Mutating a nanobody against MJ0717

A helical glutamate stood out on the target, the uncharacterized protein MJ0717 of Methanocaldococcus jannaschii: all three binding loops (CDRs) of the starting nanobody converged on it. Every structure and binding outcome described here came from computation, not from experiment.

Target sequence: MIFNEYEEFCKKMDECIEKYKGKFGCIVTFNGFVREYDLKDGEKVPSKGMKIDEDILEKLKLVIEEAKNKFDVIDILFYHNTGFLSIGERIASIAVFARHRKEGFEALEYIINEMKKYH

Starting nanobody: EVQLVESGGGLVQPGGSLTLSCAASGFTFSKTIMAWYRQAPGKKRELVAGITTSGSTYYMDSVKGRFTISRDNAKNSVYLQMNSLRAEDTAVYYCAAMGLSGSGGAEDAFYWGQGTLVTVSS

This is the structural model for those sequences.
Amino acid sequence: MIFNEYEEFCKKMDECIEKYKGKFGCIVTFNGFVREYDLKDGEKVPSKGMKIDEDILEKLKLVIEEAKNKFDVIDILFYHNTGFLSIGERIASIAVFARHRKEGFEALEYIINEMKKYH
Amino acid sequence: EVQLVESGGGLVQPGGSLTLSCAASGFTFSKTIMAWYRQAPGKKRELVAGITTSGSTYYMDSVKGRFTISRDNAKNSVYLQMNSLRAEDTAVYYCAAMGLSGSGGAEDAFYWGQGTLVTVSS
Repeated sequence: MIFNEYEEFCKKMDECIEKYKGKFGCIVTFNGFVREYDLKDGEKVPSKGMKIDEDILEKLKLVIEEAKNKFDVIDILFYHNTGFLSIGERIASIAVFARHRKEGFEALEYIINEMKKYH
Repeated sequence: EVQLVESGGGLVQPGGSLTLSCAASGFTFSKTIMAWYRQAPGKKRELVAGITTSGSTYYMDSVKGRFTISRDNAKNSVYLQMNSLRAEDTAVYYCAAMGLSGSGGAEDAFYWGQGTLVTVSS
């Protein structure tokens, strides 16, 4: 499931923890934020923020479906922000419900690597 | 009523080409993410390619550079051009229509066609 509102992602997290009670051994999460600097030729430069097109949500839905096909995970919840993001704003939050941590980590790494292609 | 009708499957030799088509009706096609899935005997159904409402595309790694997904919103149709076909591409190919999650994390709407068989054999 993909969300553009962080509060809806948080609400669904609580629902899924109850829904999958006893089925998952871990939830592997990622939280990304806009840093105060960017890297240019290996050097830190002041960040001017980050612009994210709304069409990223459709692309990430395809990423989630592929991750579910590749990895034996229970469910994936994915929040992504859109528009202009200022320093310190949340970019994304991802939660992978997994039976064991190996597939959870593998799925999360795959999702993050694919997501970065649209930044 | 939602309908997805695939066509263009058949028997082809390795290295050959096929074009799959999917005619859609019963929903707002231009506002719907479209995809192709496939299922080989004894295997799980897998996402092959997807196309967003803006025309951005996604491909599984094994088909990149060989397959091309496209859409024609005027004809409510989605296509899969398959080139350089391999025996591993043998499967039933399904057209799929997918929506975004709504407010509150509602379940995504998924609709499937009946499938079209692609056989790649010498």

Numbering runs sequentially along each chain, not by an antibody scheme, making that glutamate target Glu58. Target residues are marked as such, and all others are the nanobody's. Each candidate was made from the best design so far, the parent.

Candidate 1 carried p.Thr52Asn + p.Thr53Arg + p.Gly99Gln + p.Phe110Lys. In CDR2, Thr52 had rested against target Glu58 and Lys59, and Thr53 had hydrogen-bonded to that glutamate. In CDR3, Gly99 had grazed target Lys61 and Phe110 had touched target Glu65. Predicted binding deteriorated sharply. No reliable pose emerged, leaving the cause uncertain, though larger side chains may have crowded CDR2.

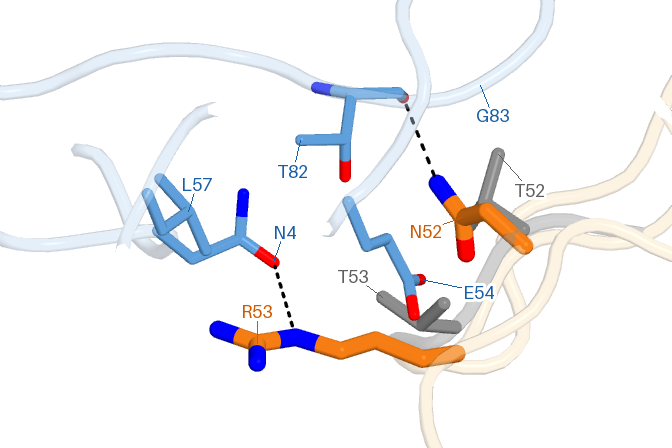
Mutations p.Thr53Arg + p.Thr52Asn, parent overlaid on the new pose, with old side chains gray, new ones orange and target residues, including Glu54 and Leu57, blue. Here and below, any dashes link polar atoms that lie close in one sampled model; the text goes by what most predictions agree on, which may be fewer bonds.

Candidate 2 carried p.Gly50Met + p.Gly104Met. These CDR2 and CDR3 glycines had only brushed target Leu62 and Glu8, respectively. The computed consequence for complex formation was a loss. Met50 met target Lys61 and Leu62, and Met104 reached target Asn4, but the nanobody shifted, pulling Ile33 and Met98 off target Leu62. Added bulk probably displaced existing packing.

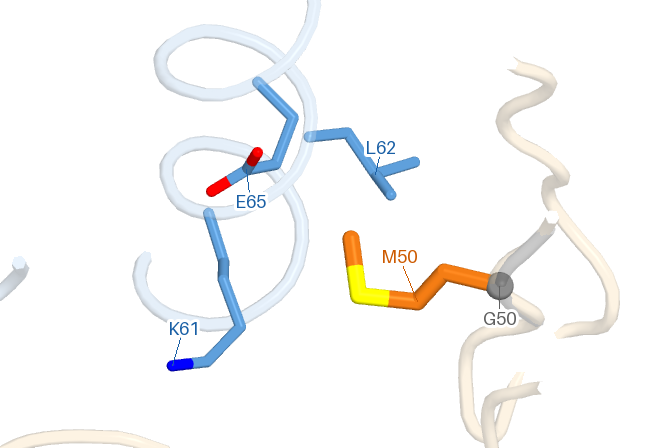
Mutation p.Gly50Met with target Lys61, Leu62 and Glu65, parent overlaid on the new pose.

Candidate 3 carried p.Thr53Arg + p.Ser101Trp. Thr53 had hydrogen-bonded to target Glu58, while CDR3's Ser101 had skimmed target Met1 and Ile2. Modelled affinity decreased. Arg53 formed a salt bridge with target Glu58, and Trp101 covered target Ile2, Phe3, Asn4 and Leu57, but Met98 and Phe110 lost contacts. A flexible salt bridge may have been a poor substitute for threonine's short hydrogen bond.

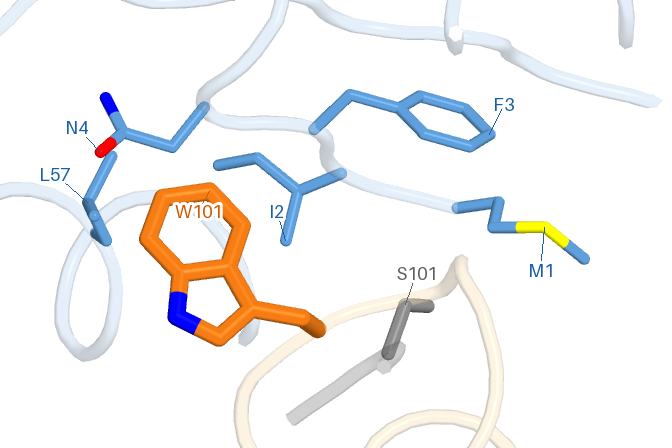
Mutation p.Ser101Trp with target Ile2, Phe3, Asn4 and Leu57.

Candidate 4 carried p.Thr53Arg + p.Leu100Trp + p.Ser101Asp. Thr53 had held target Glu58, CDR3's Leu100 had lain against target Leu57 and Glu58, and Ser101 had skimmed the target's N-terminus. Binding was predicted to deteriorate. The pose was too uncertain to explain why, although every candidate with Arg53 had now fared poorly.

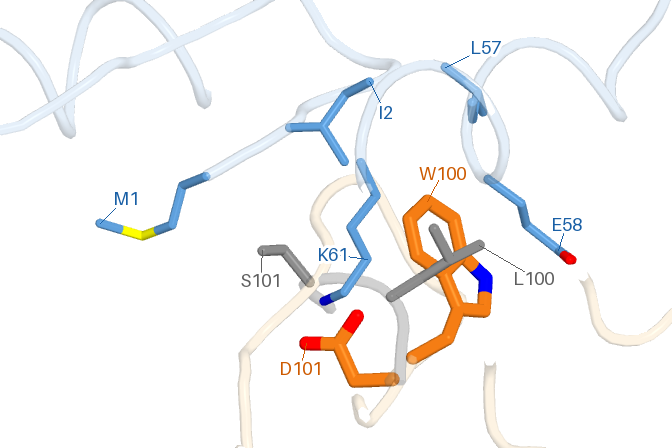
Mutations p.Leu100Trp + p.Ser101Asp with target Ile2, Leu57 and Glu58.

Candidate 5 carried p.Gly50Trp + p.Thr52Tyr + p.Gly105Met. Gly50 had grazed target Leu62, Thr52 had touched target Glu58 and Lys59, and CDR3's Gly105 had brushed target Phe3. For complex formation, the prediction was a large loss. No dependable pose was found, perhaps because two aromatic rings could not fit between CDR2 and the helix.

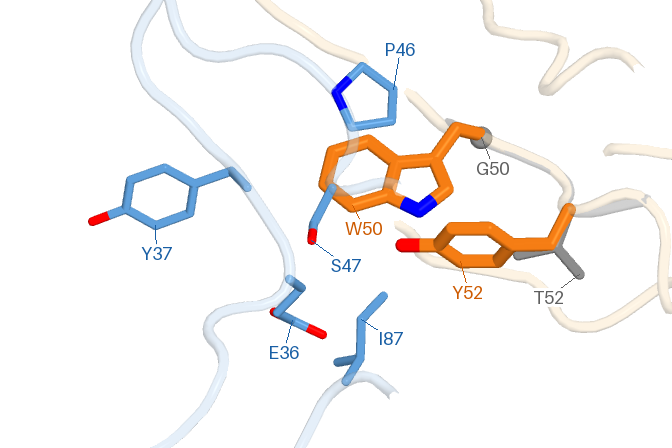
Mutations p.Thr52Tyr + p.Gly50Trp with target Glu36, Tyr37 and Pro46, parent overlaid on the new pose.

Candidate 6 carried p.Met98Phe + p.Ala106Tyr + p.Glu107Tyr, all in CDR3. Met98 had contacted target Lys61 and Leu62, while the others had no steady partner. Predicted affinity increased, making this the parent. Phe98 lay against target Lys61 and Glu65, Tyr107 engaged target Glu58 and Lys61, and Tyr106 paired backbones with target Ile2 while touching target Asn4 and Leu57. Tying the loop to both strand and helix plausibly helped.

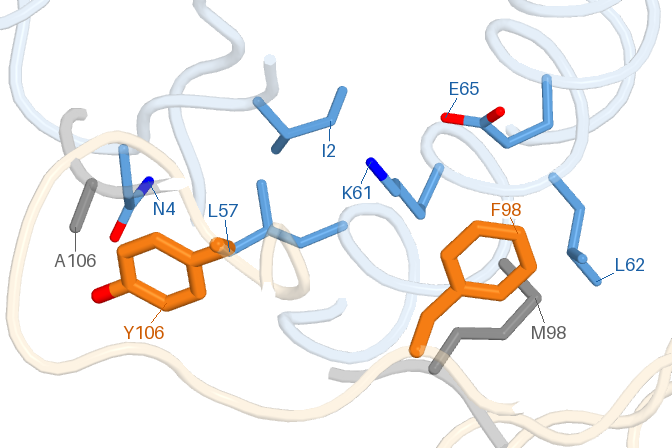
Mutations p.Met98Phe + p.Ala106Tyr with target Ile2, Leu57, Lys61 and Glu65.

Candidate 7 carried p.Ile33Trp + p.Ser56Trp. CDR1's Ile33 had nestled among target Glu58, Lys61 and Leu62, and CDR2's Ser56 had grazed target Lys59. Modelled binding deteriorated greatly, and no trustworthy pose remained. Tryptophan was possibly too large for isoleucine's niche, though neither mutation was tested alone.

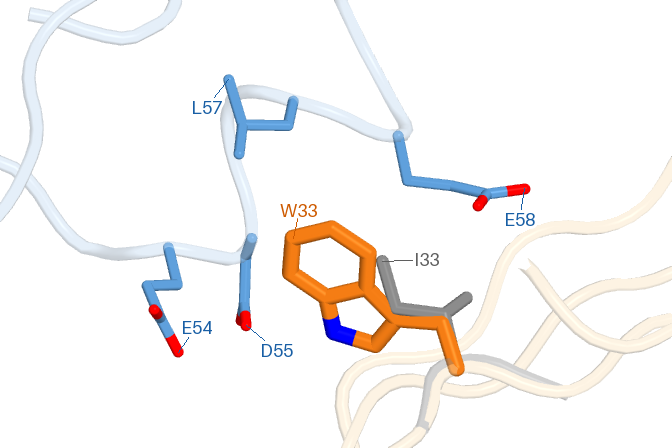
Mutation p.Ile33Trp with target Glu54, Leu57 and Glu58, parent overlaid on the new pose.

Candidate 8 carried p.Phe98Met + p.Tyr106Val + p.Tyr107Glu. Phe98 and Tyr107 had shared target Lys61, and Tyr106 had paired with target Ile2. The computed consequence was little difference, so the parent stayed. Met98 still touched target Lys61, Glu107 made only faint contact, and Val106 kept the backbone bond, lying against target Ile2, Leu57 and Lys61. This candidate differed from the start only by Val106, suggesting that position 106 could supply most of the earlier gain without a ring.

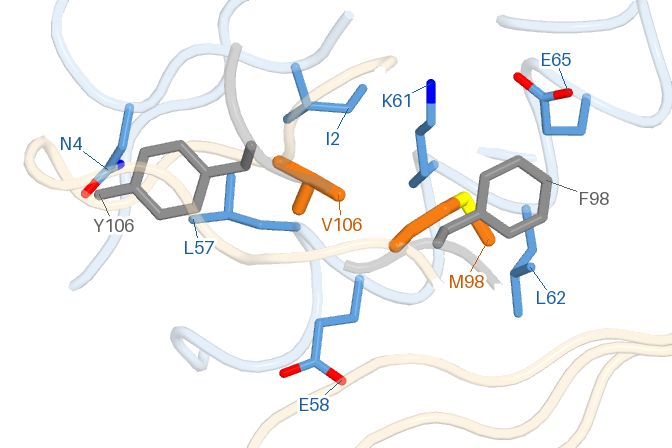
Mutations p.Tyr106Val + p.Phe98Met with target Ile2, Leu57 and Lys61.

Candidate 9 carried p.Thr53Ser + p.Ser54Gly + p.Tyr58Arg + p.Phe110Asp. In CDR2, Thr53 had bonded to target Glu58, Ser54 had brushed target Asp55, and Tyr58 had engaged target Leu62 and Glu66. Phe110 no longer had a steady partner. Expected affinity increased, and this became the parent. Arg58 lay along target Leu62 and Val63, formed salt bridges with target Glu66 and Glu114, and hydrogen-bonded to target Tyr118. Ser53 kept both hydrogen bonds, Gly54 and Asp110 made little or no contact, and Tyr106 left target Ile2. Arginine's match to the acidic patch was the likeliest cause, though it was not isolated.

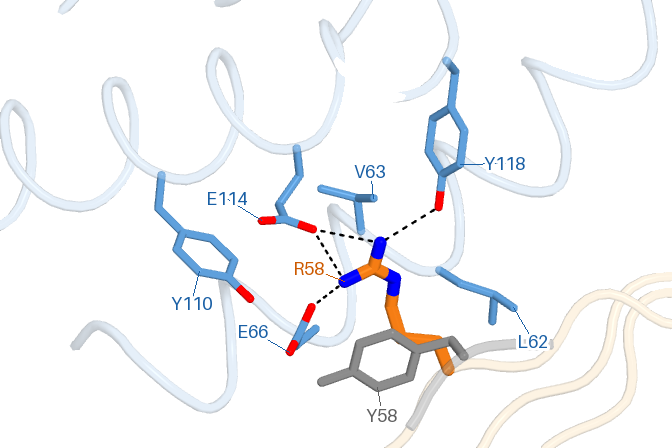
Mutation p.Tyr58Arg with target Leu62, Glu66, Glu114 and Tyr118.

Candidate 10 carried p.Thr52Asp + p.Asp108Tyr. Thr52 had sat against target Glu58 and Lys59, and CDR3's Asp108 against target Met1. Predicted binding deteriorated. Asp52 gained a salt bridge to target Lys59 but brought its negative charge close to target Glu58, while Tyr108 touched target Met1 and Lys61. Repulsion may have outweighed the new attraction.

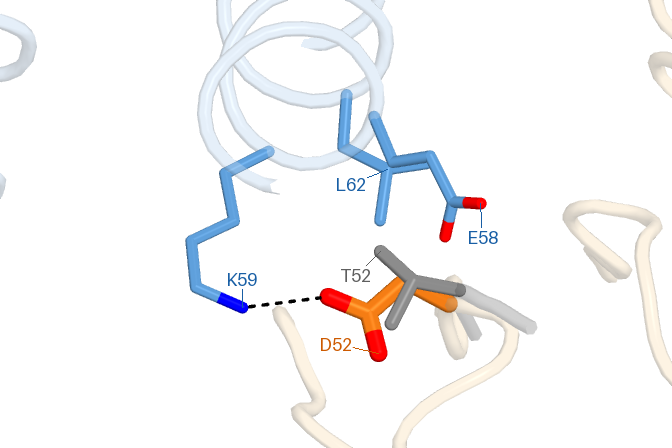
Mutation p.Thr52Asp with target Glu58, Lys59 and Leu62.

Candidate 11 carried p.Ser53Thr + p.Arg58Tyr + p.Phe98Met + p.Tyr107Glu. Ser53 and Tyr107 had bonded to target Glu58, Arg58 had bridged target Glu66 and Glu114, and Phe98 had touched target Lys61 and Glu65. The modelled effect on complex formation was a loss. Tyr58 hydrogen-bonded to target Glu66 and Tyr110 but, being neutral, formed no salt bridges. That probably mattered most, since Thr53 kept its bonds and candidate 8 had tolerated Met98 and Glu107.

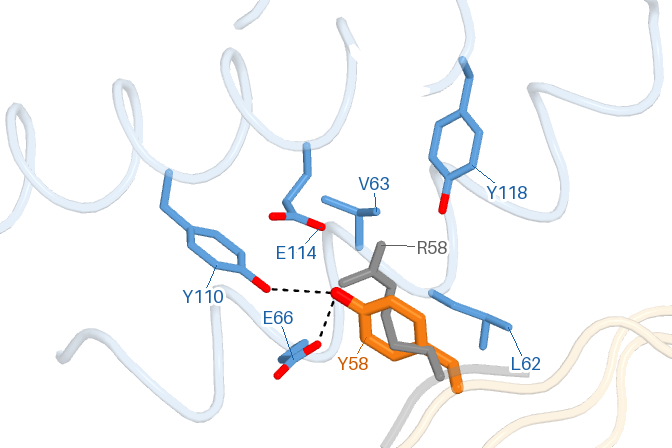
Mutation p.Arg58Tyr with target Glu66, Tyr110 and Glu114.

Candidate 12 carried p.Lys31Tyr + p.Ile51Leu + p.Phe98Lys, one per CDR. Lys31 and Ile51 had grazed target Glu58 and Leu62, respectively, and Phe98 had leaned on target Lys61 and Glu65. Computed affinity decreased steeply. Without a reliable pose, contacts offered no explanation, although Lys98 might have repelled target Lys61.

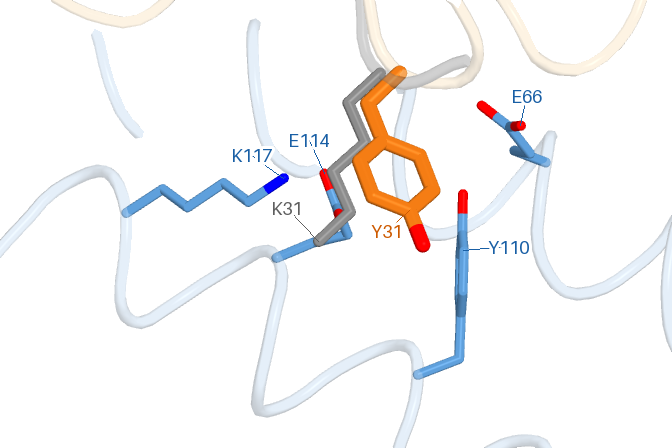
Mutation p.Lys31Tyr with target Glu66, Tyr110 and Glu114, parent overlaid on the new pose.

Candidate 13 carried p.Lys31Arg + p.Gly54Ser + p.Gly99Glu + p.Tyr106Pro. Lys31 and Gly54 had skimmed target Glu58, Gly99 had lacked a steady partner, and Tyr106 had contacted target Phe3 and Glu8. Predicted binding persisted roughly unchanged, and the parent stayed. Pro106 touched target Met1 and Phe3, while the other three remained peripheral, which probably explained the tolerance.

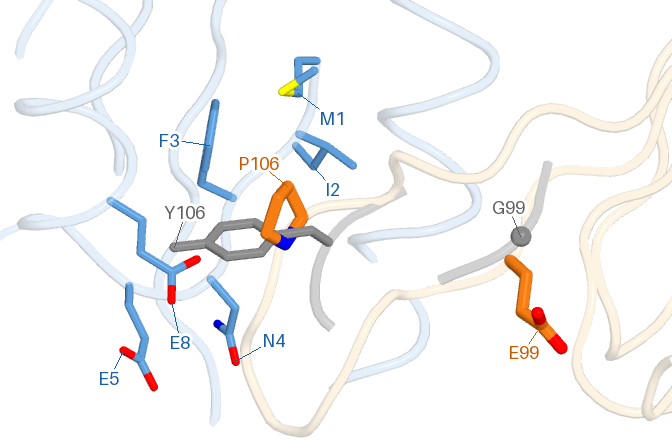
Mutations p.Tyr106Pro + p.Gly99Glu with target Met1, Phe3 and Glu8.

Candidate 14 carried p.Ser53Asn + p.Arg58Met + p.Gly105Leu. Ser53 had bonded to target Glu58, Arg58 had linked target Glu66, Glu114 and Tyr118, and Gly105 had brushed target Leu57. The computed consequence was a large loss. Asn53 kept both hydrogen bonds and Leu105 paired backbones with target Asn4. Met58 preserved arginine's packing but none of its polar links, again implicating charge, although Tyr107 also lost its bond to target Glu58.

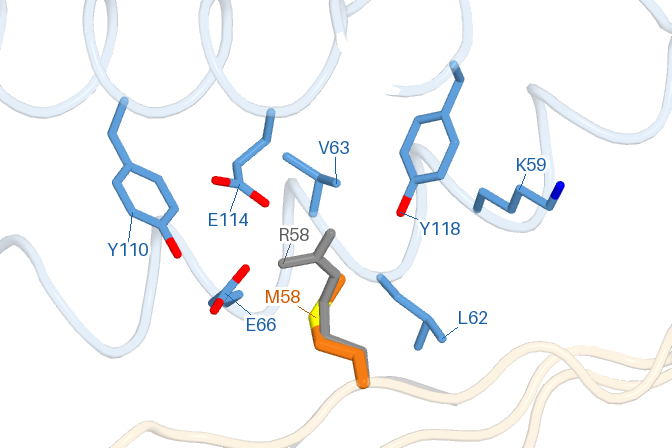
Mutation p.Arg58Met with target Leu62, Glu66, Glu114 and Tyr118.

Candidate 15 carried p.Phe98Met + p.Gly99Tyr + p.Tyr106Val + p.Tyr107Glu. Phe98 had touched target Lys61 and Glu65, and Gly99 nothing steadily. Tyr106 had met target Phe3 and Glu8, and Tyr107 had spanned target Ile2, Leu57, Glu58 and Lys61. Modelled affinity was about maintained, leaving the parent in place. Met98, Val106 and Glu107 all contacted target Lys61, and Tyr99 stayed unengaged. New backbone bonds from CDR3 to target Ile2 and Asn4 may have offset the lost aromatic contacts.

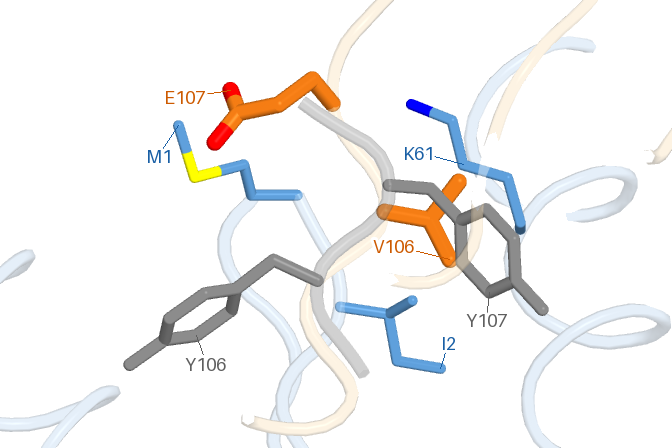
Mutations p.Tyr107Glu + p.Tyr106Val with target Met1, Ile2 and Lys61, parent overlaid on the new pose.

Candidate 16 carried p.Ile33Glu + p.Gly54Tyr + p.Phe98Asn. Ile33 had pressed against target Glu58, Lys61 and Leu62, Gly54 had grazed that glutamate, and Phe98 had covered target Lys61 and Glu65. Binding was predicted to deteriorate severely. No credible pose emerged, but making two hydrophobic contacts polar, with an acid facing target Glu58, was a plausible cause.

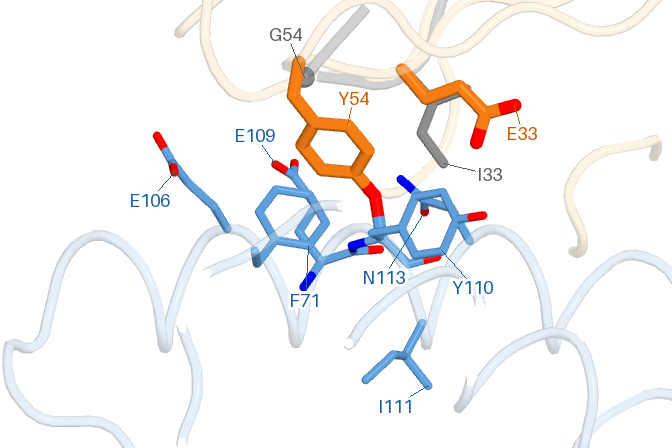
Mutations p.Gly54Tyr + p.Ile33Glu with target Phe71, Glu109 and Tyr110, parent overlaid on the new pose.

Candidate 17 carried p.Thr32Ser + p.Gly99Leu, in CDR1 and CDR3. Neither old residue had touched the target steadily. The predicted consequence was a slight gain, making this the parent. Ser32 only grazed target Glu58 and Leu99 found no steady partner, so direct contacts did not explain it. CDR3 may have settled differently, since Tyr106 regained target Ile2 and Leu57 as Tyr107 released them.

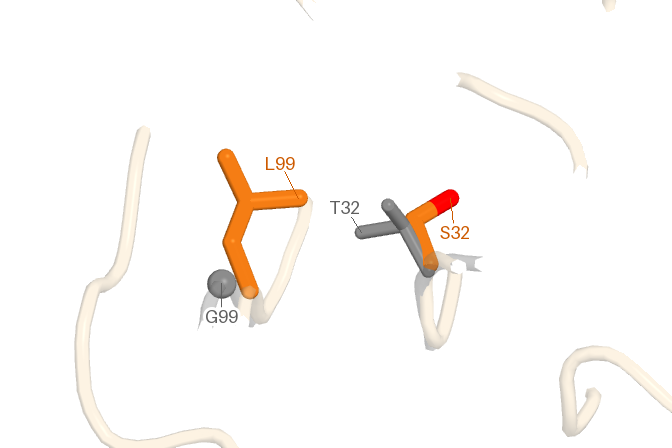
Mutations p.Thr32Ser + p.Gly99Leu, with no target residue near enough to draw.

Candidate 17 was the best overall, combining the mutations of candidates 6, 9 and 17. Its interface was confidently modelled, and its predicted binding was far better than the starting nanobody's.

Final nanobody: EVQLVESGGGLVQPGGSLTLSCAASGFTFSKSIMAWYRQAPGKKRELVAGITSGGSTRYMDSVKGRFTISRDNAKNSVYLQMNSLRAEDTAVYYCAAFLLSGSGGYYDADYWGQGTLVTVSS

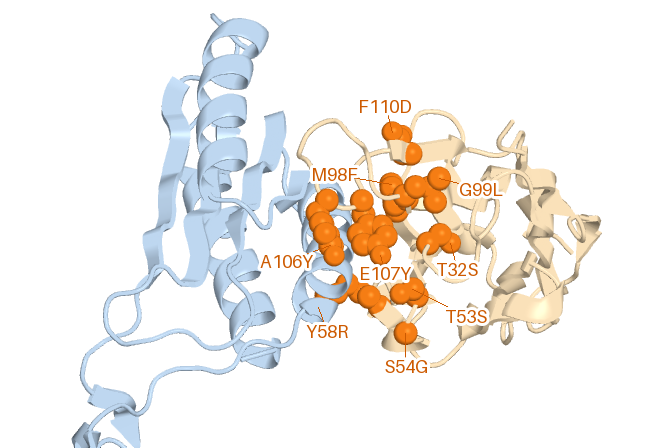
The final complex, with the target pale blue, the nanobody pale orange and side chains differing from the start as orange spheres.

The predictions favored arginine at nanobody position 58, where its stem could lie along target Leu62 and Val63 and its charged tip reach target Glu66 and Glu114. Around target Glu58, they favored small, neutral, polar residues: threonine at 52 and serine or threonine at 53. Near target Lys61, they preferred hydrophobic packing from Ile33 and from phenylalanine or methionine at 98. Tyrosine or valine at 106 suited the target's N-terminal strand, although proline was tolerated, and position 99 accepted varied side chains.

The predictions disfavored candidates with added bulk at nanobody positions 33, 50 or 52, arginine at 53, an acid at 33 or 52, lysine or asparagine at 98, or a neutral replacement for Arg58. Those mutations all came in combinations, so each warning is an inference. Overall, the models rewarded matching charge and preserving the close fit against the helix more consistently than simply adding contacts.